# Side-chain substitutions in a minibinder against Brachyspira flavodoxin

Target, Brachyspira flavodoxin: MKYSIVYTSKSGNTEKLALAIKEAMEGKGECLQCVKTDVADYNKISDSELVFVGAGSYKGKCDEAAGKFMETLKNKKVFLFMTVGYGNNQEYYNKMLNPSKEFIDSSNNLIGSYACQGQWIEGQKKNLENALEKSITEEEKKIVQNKLANYENAIGHPNVEDLNKLKEIIKSII

Starting minibinder, 81 residues: RSLEEMKELLKDLEELLKIVREPPGPMTEEQIELFEKIRDRLKEAIEEKENEGSLSEESEKIVQSAELLFNVFKDVYYDND

Backbone model:
């Protein structure tokens, strides 16, 4: 079985998932490419039976580049993977995955999907610390403190457990 | 803050509220209700600026609260990776 892995990743969170998929597919198919969306080879897409598409989250769904790439796929098996900012909740993961599936044309067979938490960048922590200093009300302070706790929970993600769960899913469906 | 900037903030806030309002998520019900109140008050501030060309001190504080809340929550939903 010939396959491609195509993804967006600015900070490396989603790239970790892409590399885990390539590892799990070892000996189970021929990887024609594992690349970011902006350098995807469409001849290799045409030769692929299965396309793994990876994205970070943006405005409650996959980022625009991943969405545009998904719209180009016809008559393929597709697997969608994402990183998101809030973790440890399958209902939240589904809430972020489901709108992203709308980019996938009905001619394709979506064989599975996966989401896990990705860590935040240092600048996002500094923004929260500044917001705490600027908070006007106790309610606003509590909101900002809650987001700082979410930042702490995200540190190190995707971690080994997140990657292993993805690999188990891939092995179960291939 | 220009009228255009305030209208863009309102659009961004409403878009984020659609995502956040559906559980589960990082906000409590009380926090979502505060967010909705701030959204409604921002609409009033926009009308005030349209009609009068300026904002009262109270309306300036509402715009500041709207900006703070949007910026705090956008990182979770808008730009992860």
């Amino acid at each position: 079985m010939k396959y491609s892995i195509v993804y967006t990743s600015k900070s490396g969170n989603t790239e970790k998932l892409a590399l885990a998929i390539k590892e799990a597919m070892e000996g189970k198919g021929e990887c024609l490419q594992c690349v970011k969306t902006d350098v995807a080879d469409y001849n290799k897409i045409s030769d692929s039976e299965l396309v793994f598409v990876g994205a970070g989250s943006y405005k409650g769904k996959c980022d625009e580049a991943a969405g545009k790439f998904m719209e180009t796929l016809k008559n393929k098996k597709v697997f969608l993977f994402m990183t998101v900012g809030y973790g440890n909740n399958q209902e939240y993961y589904n809430k972020m995955l489901n709108p992203s599936k709308e980019f996938i044309d009905s001619s394709n067979n979506l064989i599975g999907s996966y989401a896990c938490q990705g860590q935040w960048i240092e600048g996002q922590k500094k923004n929260l610390e500044n917001a705490l200093e600027k908070s006007i009300t106790e309610e606003e302070k509590k909101i900002v403190q809650n987001k700082l706790a979410n930042y702490e929970n995200a540190i190190g993600h995707p971690n080994v457990e997140d990657l292993n769960k993805l690999k188990e899913i891939i092995k179960s469906i291939i | 803050r220009s009228l255009e900037e305030m209208k863009e903030l309102l659009k961004d806030l409403e878009e984020l509220l659609k995502i956040v309002r559906e559980p589960p998520g990082p906000m409590t019900e009380e926090q979502i209700e505060l967010f909705e109140k701030i959204r409604d008050r921002l609409k009033e501030a926009i009308e005030e600026k349209e009609n009068e060309g300026s904002l009262s001190e109270e309306s300036e504080k509402i715009v500041q609260s709207a900006e703070l809340l949007f910026n705090v929550f956008k990182d979770v939903y808008y730009d992860n990776d």

The binder's third helix lay against a largely nonpolar target surface formed by Trp120, Leu128, Ile143, Val144 and the stem of Lys147. Its first helix and the following loop met target Lys59, Tyr86 and Lys95, while its tail reached target Ser9 through Thr14.

All structures and outcomes came from computational prediction, and nothing was measured in a laboratory. Each candidate was built on and compared with the working design, the best up to that point, and its substitutions were carried forward only if it ranked higher.

## 1. Glu15 to Gln, Pro26 to Thr

Binder Glu15 formed a salt bridge with target Lys59, and Pro26 touched target Tyr86 and Asn146. Changing them to Gln and Thr had no net effect on predicted binding. Gln15 only grazed the lysine, while Thr26 lay against target Tyr86 and Tyr92. The salt bridge seemed dispensable, unless the new packing offset its loss.

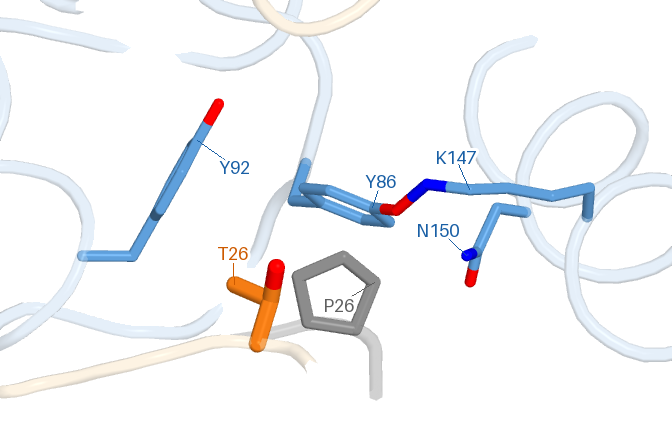
Pro26 to Thr, with the old side chain gray, the new one orange, and target Tyr86, Tyr92, Lys147 and Asn150 blue. The close-ups each come from a single predicted structure, whose polar contacts are dashed; the text follows the consensus of the predictions, so the two can differ.

## 2. Val72 to Ala, Asp81 to Glu

Binder Val72 sat among target Leu128, Val144 and Lys147, and Asp81 hydrogen-bonded along target Ser9 through Thr14. By the model's reckoning, this candidate bound as well as the working design. Ala72 made little contact, but Glu81 preserved the bonds to target Ser9, Ser11 and Thr14, probably because it still offered their hydroxyls a carboxylate.

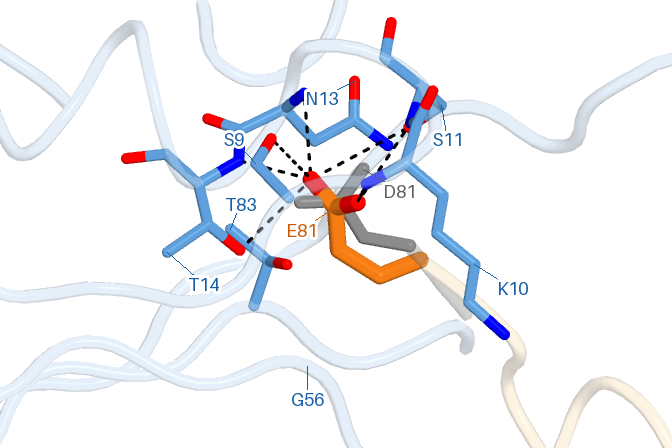
Asp81 to Glu beside target Ser9, Lys10, Ser11, Asn13 and Thr14.

## 3. Glu22 to Lys, Val72 to Ser

Binder Glu22 bonded to target Lys95 through its backbone, and Val72 occupied the nonpolar patch. With both replaced, affinity was expected to stay put. Lys22 kept the backbone bond, which may explain why charge reversal was tolerated. Ser72 only brushed the patch, suggesting that this space could be underfilled.

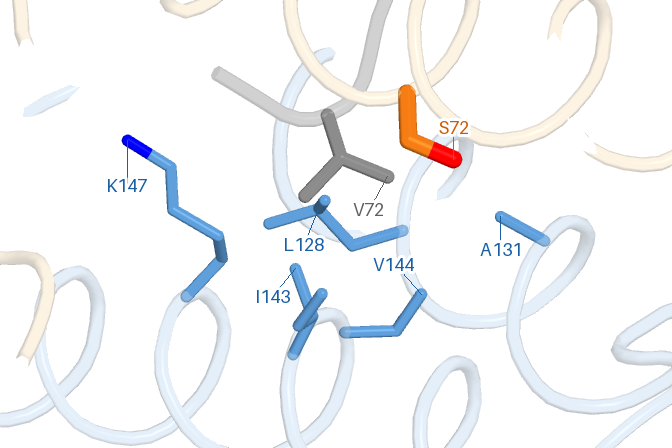
Val72 to Ser near target Leu128, Ala131 and Val144.

## 4. Glu22 to Asp, Asp81 to Phe

These substitutions altered the binder's links to target Lys95 and the segment from Ser9 to Thr14, respectively. What followed for modelled binding was no net change. Asp22 had no stable partner, and Phe81 left the polar site for target Val84, Gly85 and Trp120. Aromatic packing may have compensated for the lost hydrogen bonds.

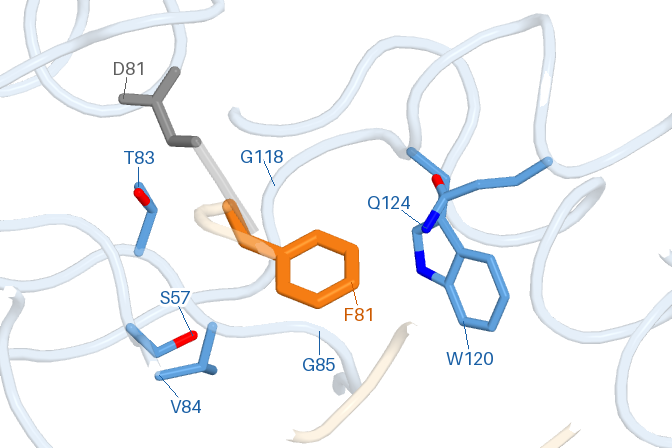
Asp81 to Phe beside target Thr83, Val84, Gly85 and Trp120.

## 5. Val72 to Trp, Asn80 to Tyr

Binder Val72 faced target Leu128 and Val144, while Asn80 fitted against target Val84 and Gly85 and bonded to Ser57 and Gly118. The model judged this candidate a weaker binder than the working design. It could not be placed reliably, so its contacts were unknown. Either ring might have crowded the interface.

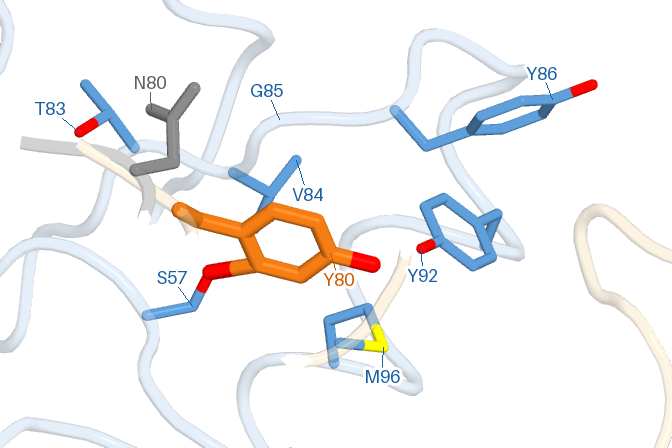
Asn80 to Tyr with target Ser57, Val84, Gly85 and Tyr86.

## 6. Asp75 to Met

Binder Asp75, in the third helix, touched only target Gln124. With Met in its place, predicted affinity increased, and the substitution joined the working design. Met75 reached target Trp120, Asn127 and Leu128 as well as Gln124. A flexible, nonpolar chain probably suited the tryptophan and leucine better than a short, charged one.

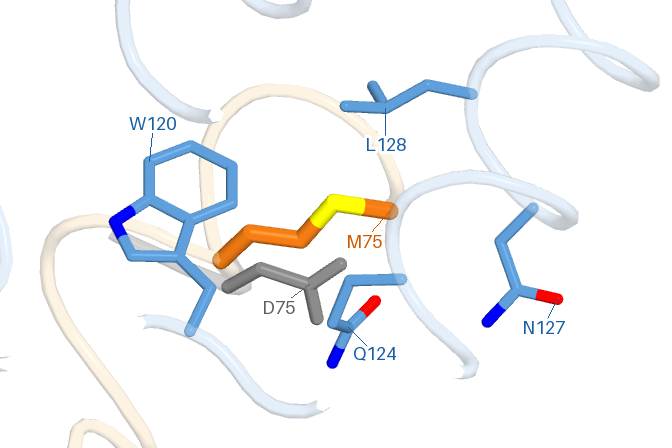
Asp75 to Met among target Trp120, Gln124, Asn127 and Leu128.

## 7. Val72 to Gln

Binder Val72, now resting on target Leu128 and Lys147, was changed alone to Gln. What followed was a severe impairment of predicted binding. No trustworthy arrangement emerged to explain it. Since Ala and Ser had been tolerated and the Trp candidate had not, size seemed a likelier cause than polarity alone.

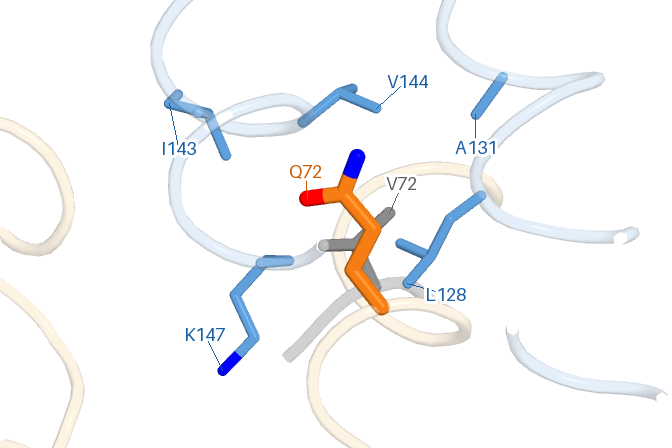
Val72 to Gln with target Leu128, Val144 and Lys147.

## 8. Gly25 to Val, Asn80 to Gln

Binder Gly25 skimmed target Tyr86 and Tyr92, and Asn80 bonded to the target backbone at Val84 and Gly118. By the model's estimate, this candidate bound far more weakly than the working design. Val25 found no lasting contact, Gln80 made only a backbone bond with target Ser57, and backbone bonds to target Lys95 and Lys147 disappeared. Valine may have distorted the loop, or glutamine may have been too long for its site.

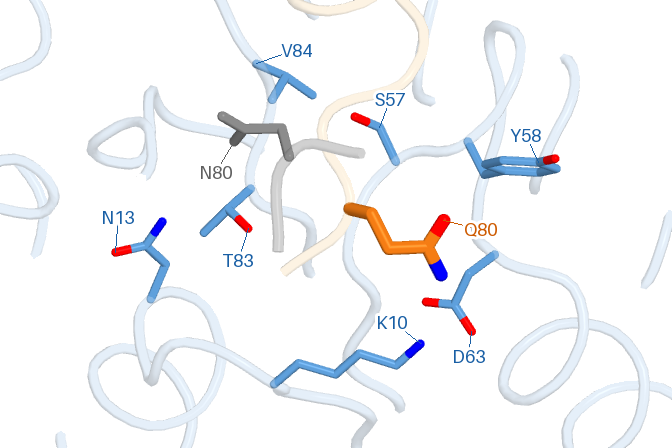
Asn80 to Gln near target Ser57, Tyr58 and Val84.

## 9. Leu34 to Ile

Binder Leu34, in the second helix, leaned on target Glu139. With Ile there, computed affinity held steady. Ile34 kept that contact and added target Ile143, but exchanging similar nonpolar side chains apparently made little difference.

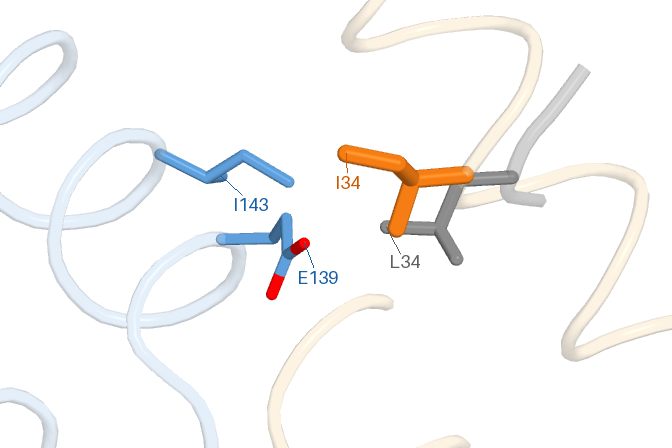
Leu34 to Ile beside target Glu139 and Ile143.

## 10. Pro26 to Tyr, Met75 to Tyr

Binder Pro26 touched target Tyr86 and Lys147, and Met75 covered the patch around target Trp120. Changing both to Tyr impaired predicted binding. Tyr26 met target Tyr86 and Tyr92, while nearby backbone bonds to target Lys95 were lost. Tyr75 touched target Ile121 and Gln124 but abandoned Trp120 and Leu128. A rigid ring may have fitted less well than methionine, although either substitution could have been responsible.

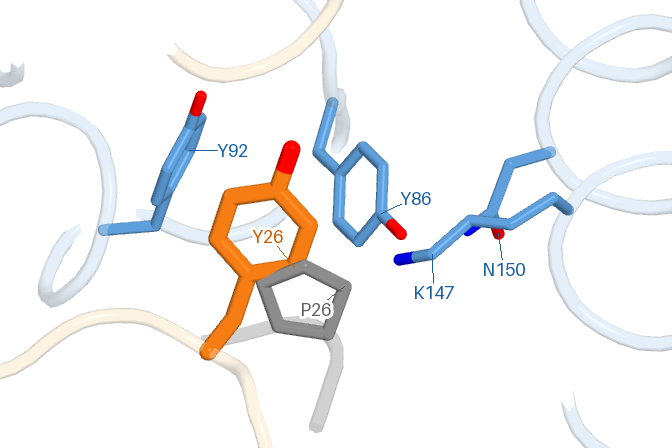
Pro26 to Tyr beside target Tyr86 and Tyr92.

## 11. Leu34 to Asn, Tyr78 to Glu

Binder Leu34 contacted target Glu139, and Tyr78, in the tail, lay against target Tyr58 and Lys59. The model rated this candidate a much weaker binder than the working design. Asn34 hardly reached its partner, Glu78 retained only target Tyr58, and binder Tyr77 lost its backbone bond with target Lys59. Removing the ring may have loosened the tail, though neither substitution was tested alone.

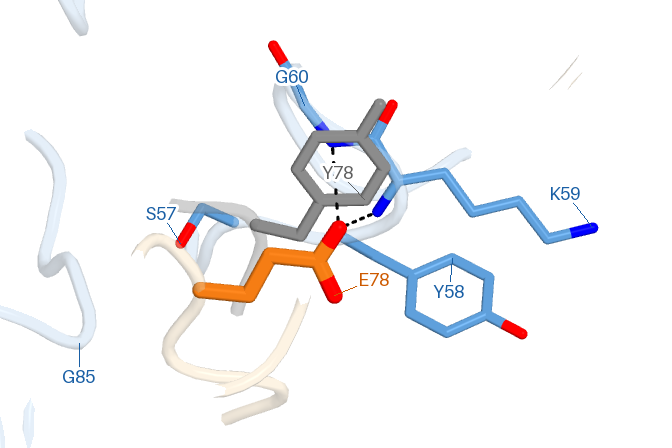
Tyr78 to Glu near target Tyr58 and Lys59, with the old binder superimposed on the new pose.

## 12. Leu34 to Tyr, Val76 to Glu

Binder Leu34 touched target Glu139, while Val76, in the third helix, met target Gly85 and Trp120. With both replaced, predicted affinity rose sharply, and this candidate became the working design.

Tyr34 added packing and a hydrogen bond with target Glu140. Glu76 kept valine's partners and gained a salt bridge with target Lys147, a hydrogen bond to Asn150, and backbone bonds to Gly85 and Tyr92. Both residues plausibly helped by pairing with polar groups bordering the nonpolar surface, but their shares could not be separated.

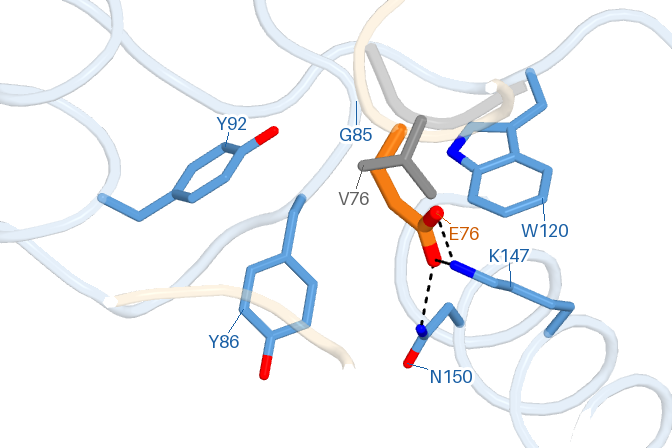
Val76 to Glu among target Gly85, Tyr86, Trp120, Lys147 and Asn150.

## 13. Phe73 to Val, Glu76 to Thr

Binder Phe73 rested on target Ile143, and Glu76 held the salt bridge with target Lys147. Changing them to Val and Thr enhanced predicted binding, and both were carried forward.

Val73 lay against target Lys147, and Thr76 hydrogen-bonded to that lysine and target Asn150. Binder Pro26 and Gln31 gained bonds to target Asn146 and Lys142, respectively. The salt bridge was evidently not essential, and the smaller pair perhaps let the binder settle against this target helix.

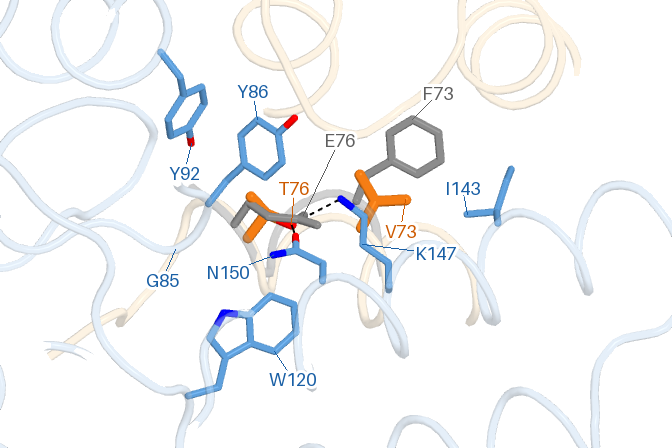
Glu76 to Thr and Phe73 to Val near target Ile143, Lys147 and Asn150.

## 14. Glu22 to Asp, Met27 to Asp

In the binder's loop, Glu22 contacted target Lys95, and Met27 lay across target Ile143 and Lys147. By the model's reckoning, this candidate matched the working design. Asp22 kept the same contacts, while Asp27 traded packing for a salt bridge with target Lys147, possibly an even exchange.

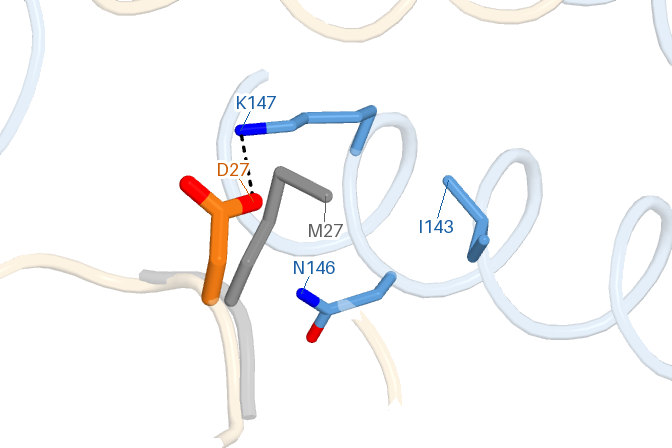
Met27 to Asp beside target Ile143, Asn146 and Lys147.

## 15. Pro26 to Ser, Glu44 to Asp

Binder Pro26 touched target Tyr86 and Asn146, whereas Glu44, in the second helix, had no regular partner. After these substitutions, affinity was expected to remain about the same. Ser26 added hydrogen bonds to target Lys147, and Asp44 stayed unengaged. The new bonds may merely have replaced bonds to water.

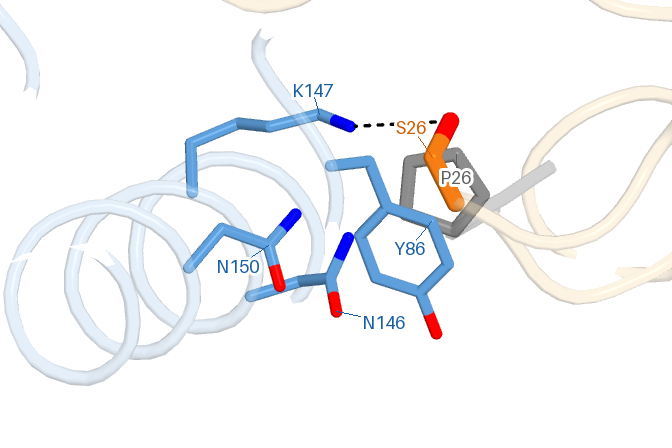
Pro26 to Ser beside target Tyr86, Asn146 and Lys147.

## 16. Phe35 to Thr

Binder Phe35, a second-helix residue without persistent target contact, was changed to Thr. No net effect on predicted binding followed. Thr35 just grazed target Ile143, consistent with a peripheral position, and small gains and losses elsewhere appeared to cancel.

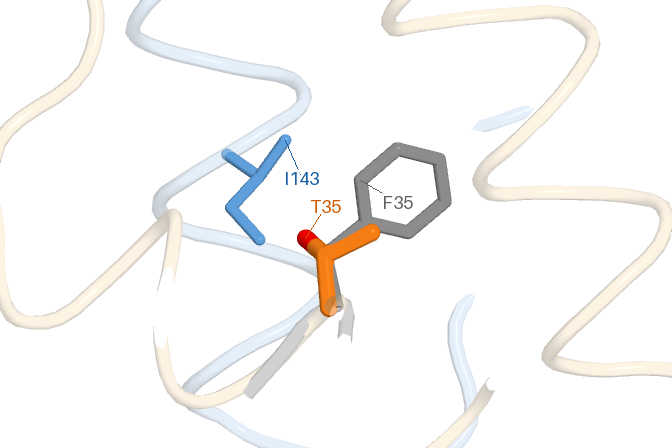
Phe35 to Thr near target Ile143.

## The resulting design

Candidate 13 was the best overall. It differed from the start by Leu34 to Tyr, Phe73 to Val, Asp75 to Met and Val76 to Thr. Its predicted binding was far stronger than the start's, and its interface was modelled with confidence.

Final sequence: RSLEEMKELLKDLEELLKIVREPPGPMTEEQIEYFEKIRDRLKEAIEEKENEGSLSEESEKIVQSAELLFNVVKMTYYDND

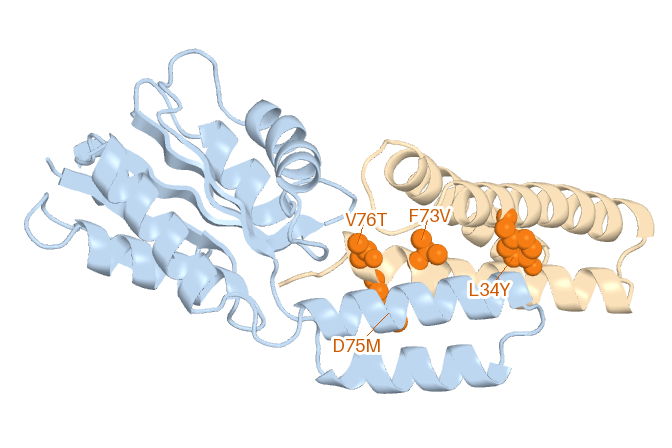
The final complex, with the target pale blue, the binder pale orange, and side chains that differ from the start as orange spheres.

## What this target wants from a binder

In the binder's third helix, the predictions favored a flexible, nonpolar residue at position 75, against target Trp120 and Leu128. Met there was the only gain traced to a single substitution. They also favored a hydrogen-bonding residue at 76, facing target Lys147 and Asn150, in combination with Val at 73 and Tyr at 34, the latter beside target Glu139 and Glu140. Position 72 accepted the small residues Val, Ala and Ser.

In the tail, the favored designs retained Tyr78 against target Tyr58 and Lys59, and Asn80 against target Val84 and Gly85. Binder position 81 accepted either a carboxylate or a relocated aromatic ring. Loop positions 22 and 26 tolerated several side chains, but weaker candidates sometimes lost nearby backbone bonds to target Lys95.

The predictions argued most directly against Gln at binder position 72. They also disfavored Trp72 with Tyr80, Val25 with Gln80, Tyr26 with Tyr75, and Asn34 with Glu78, without showing which member of each pair carried the cost.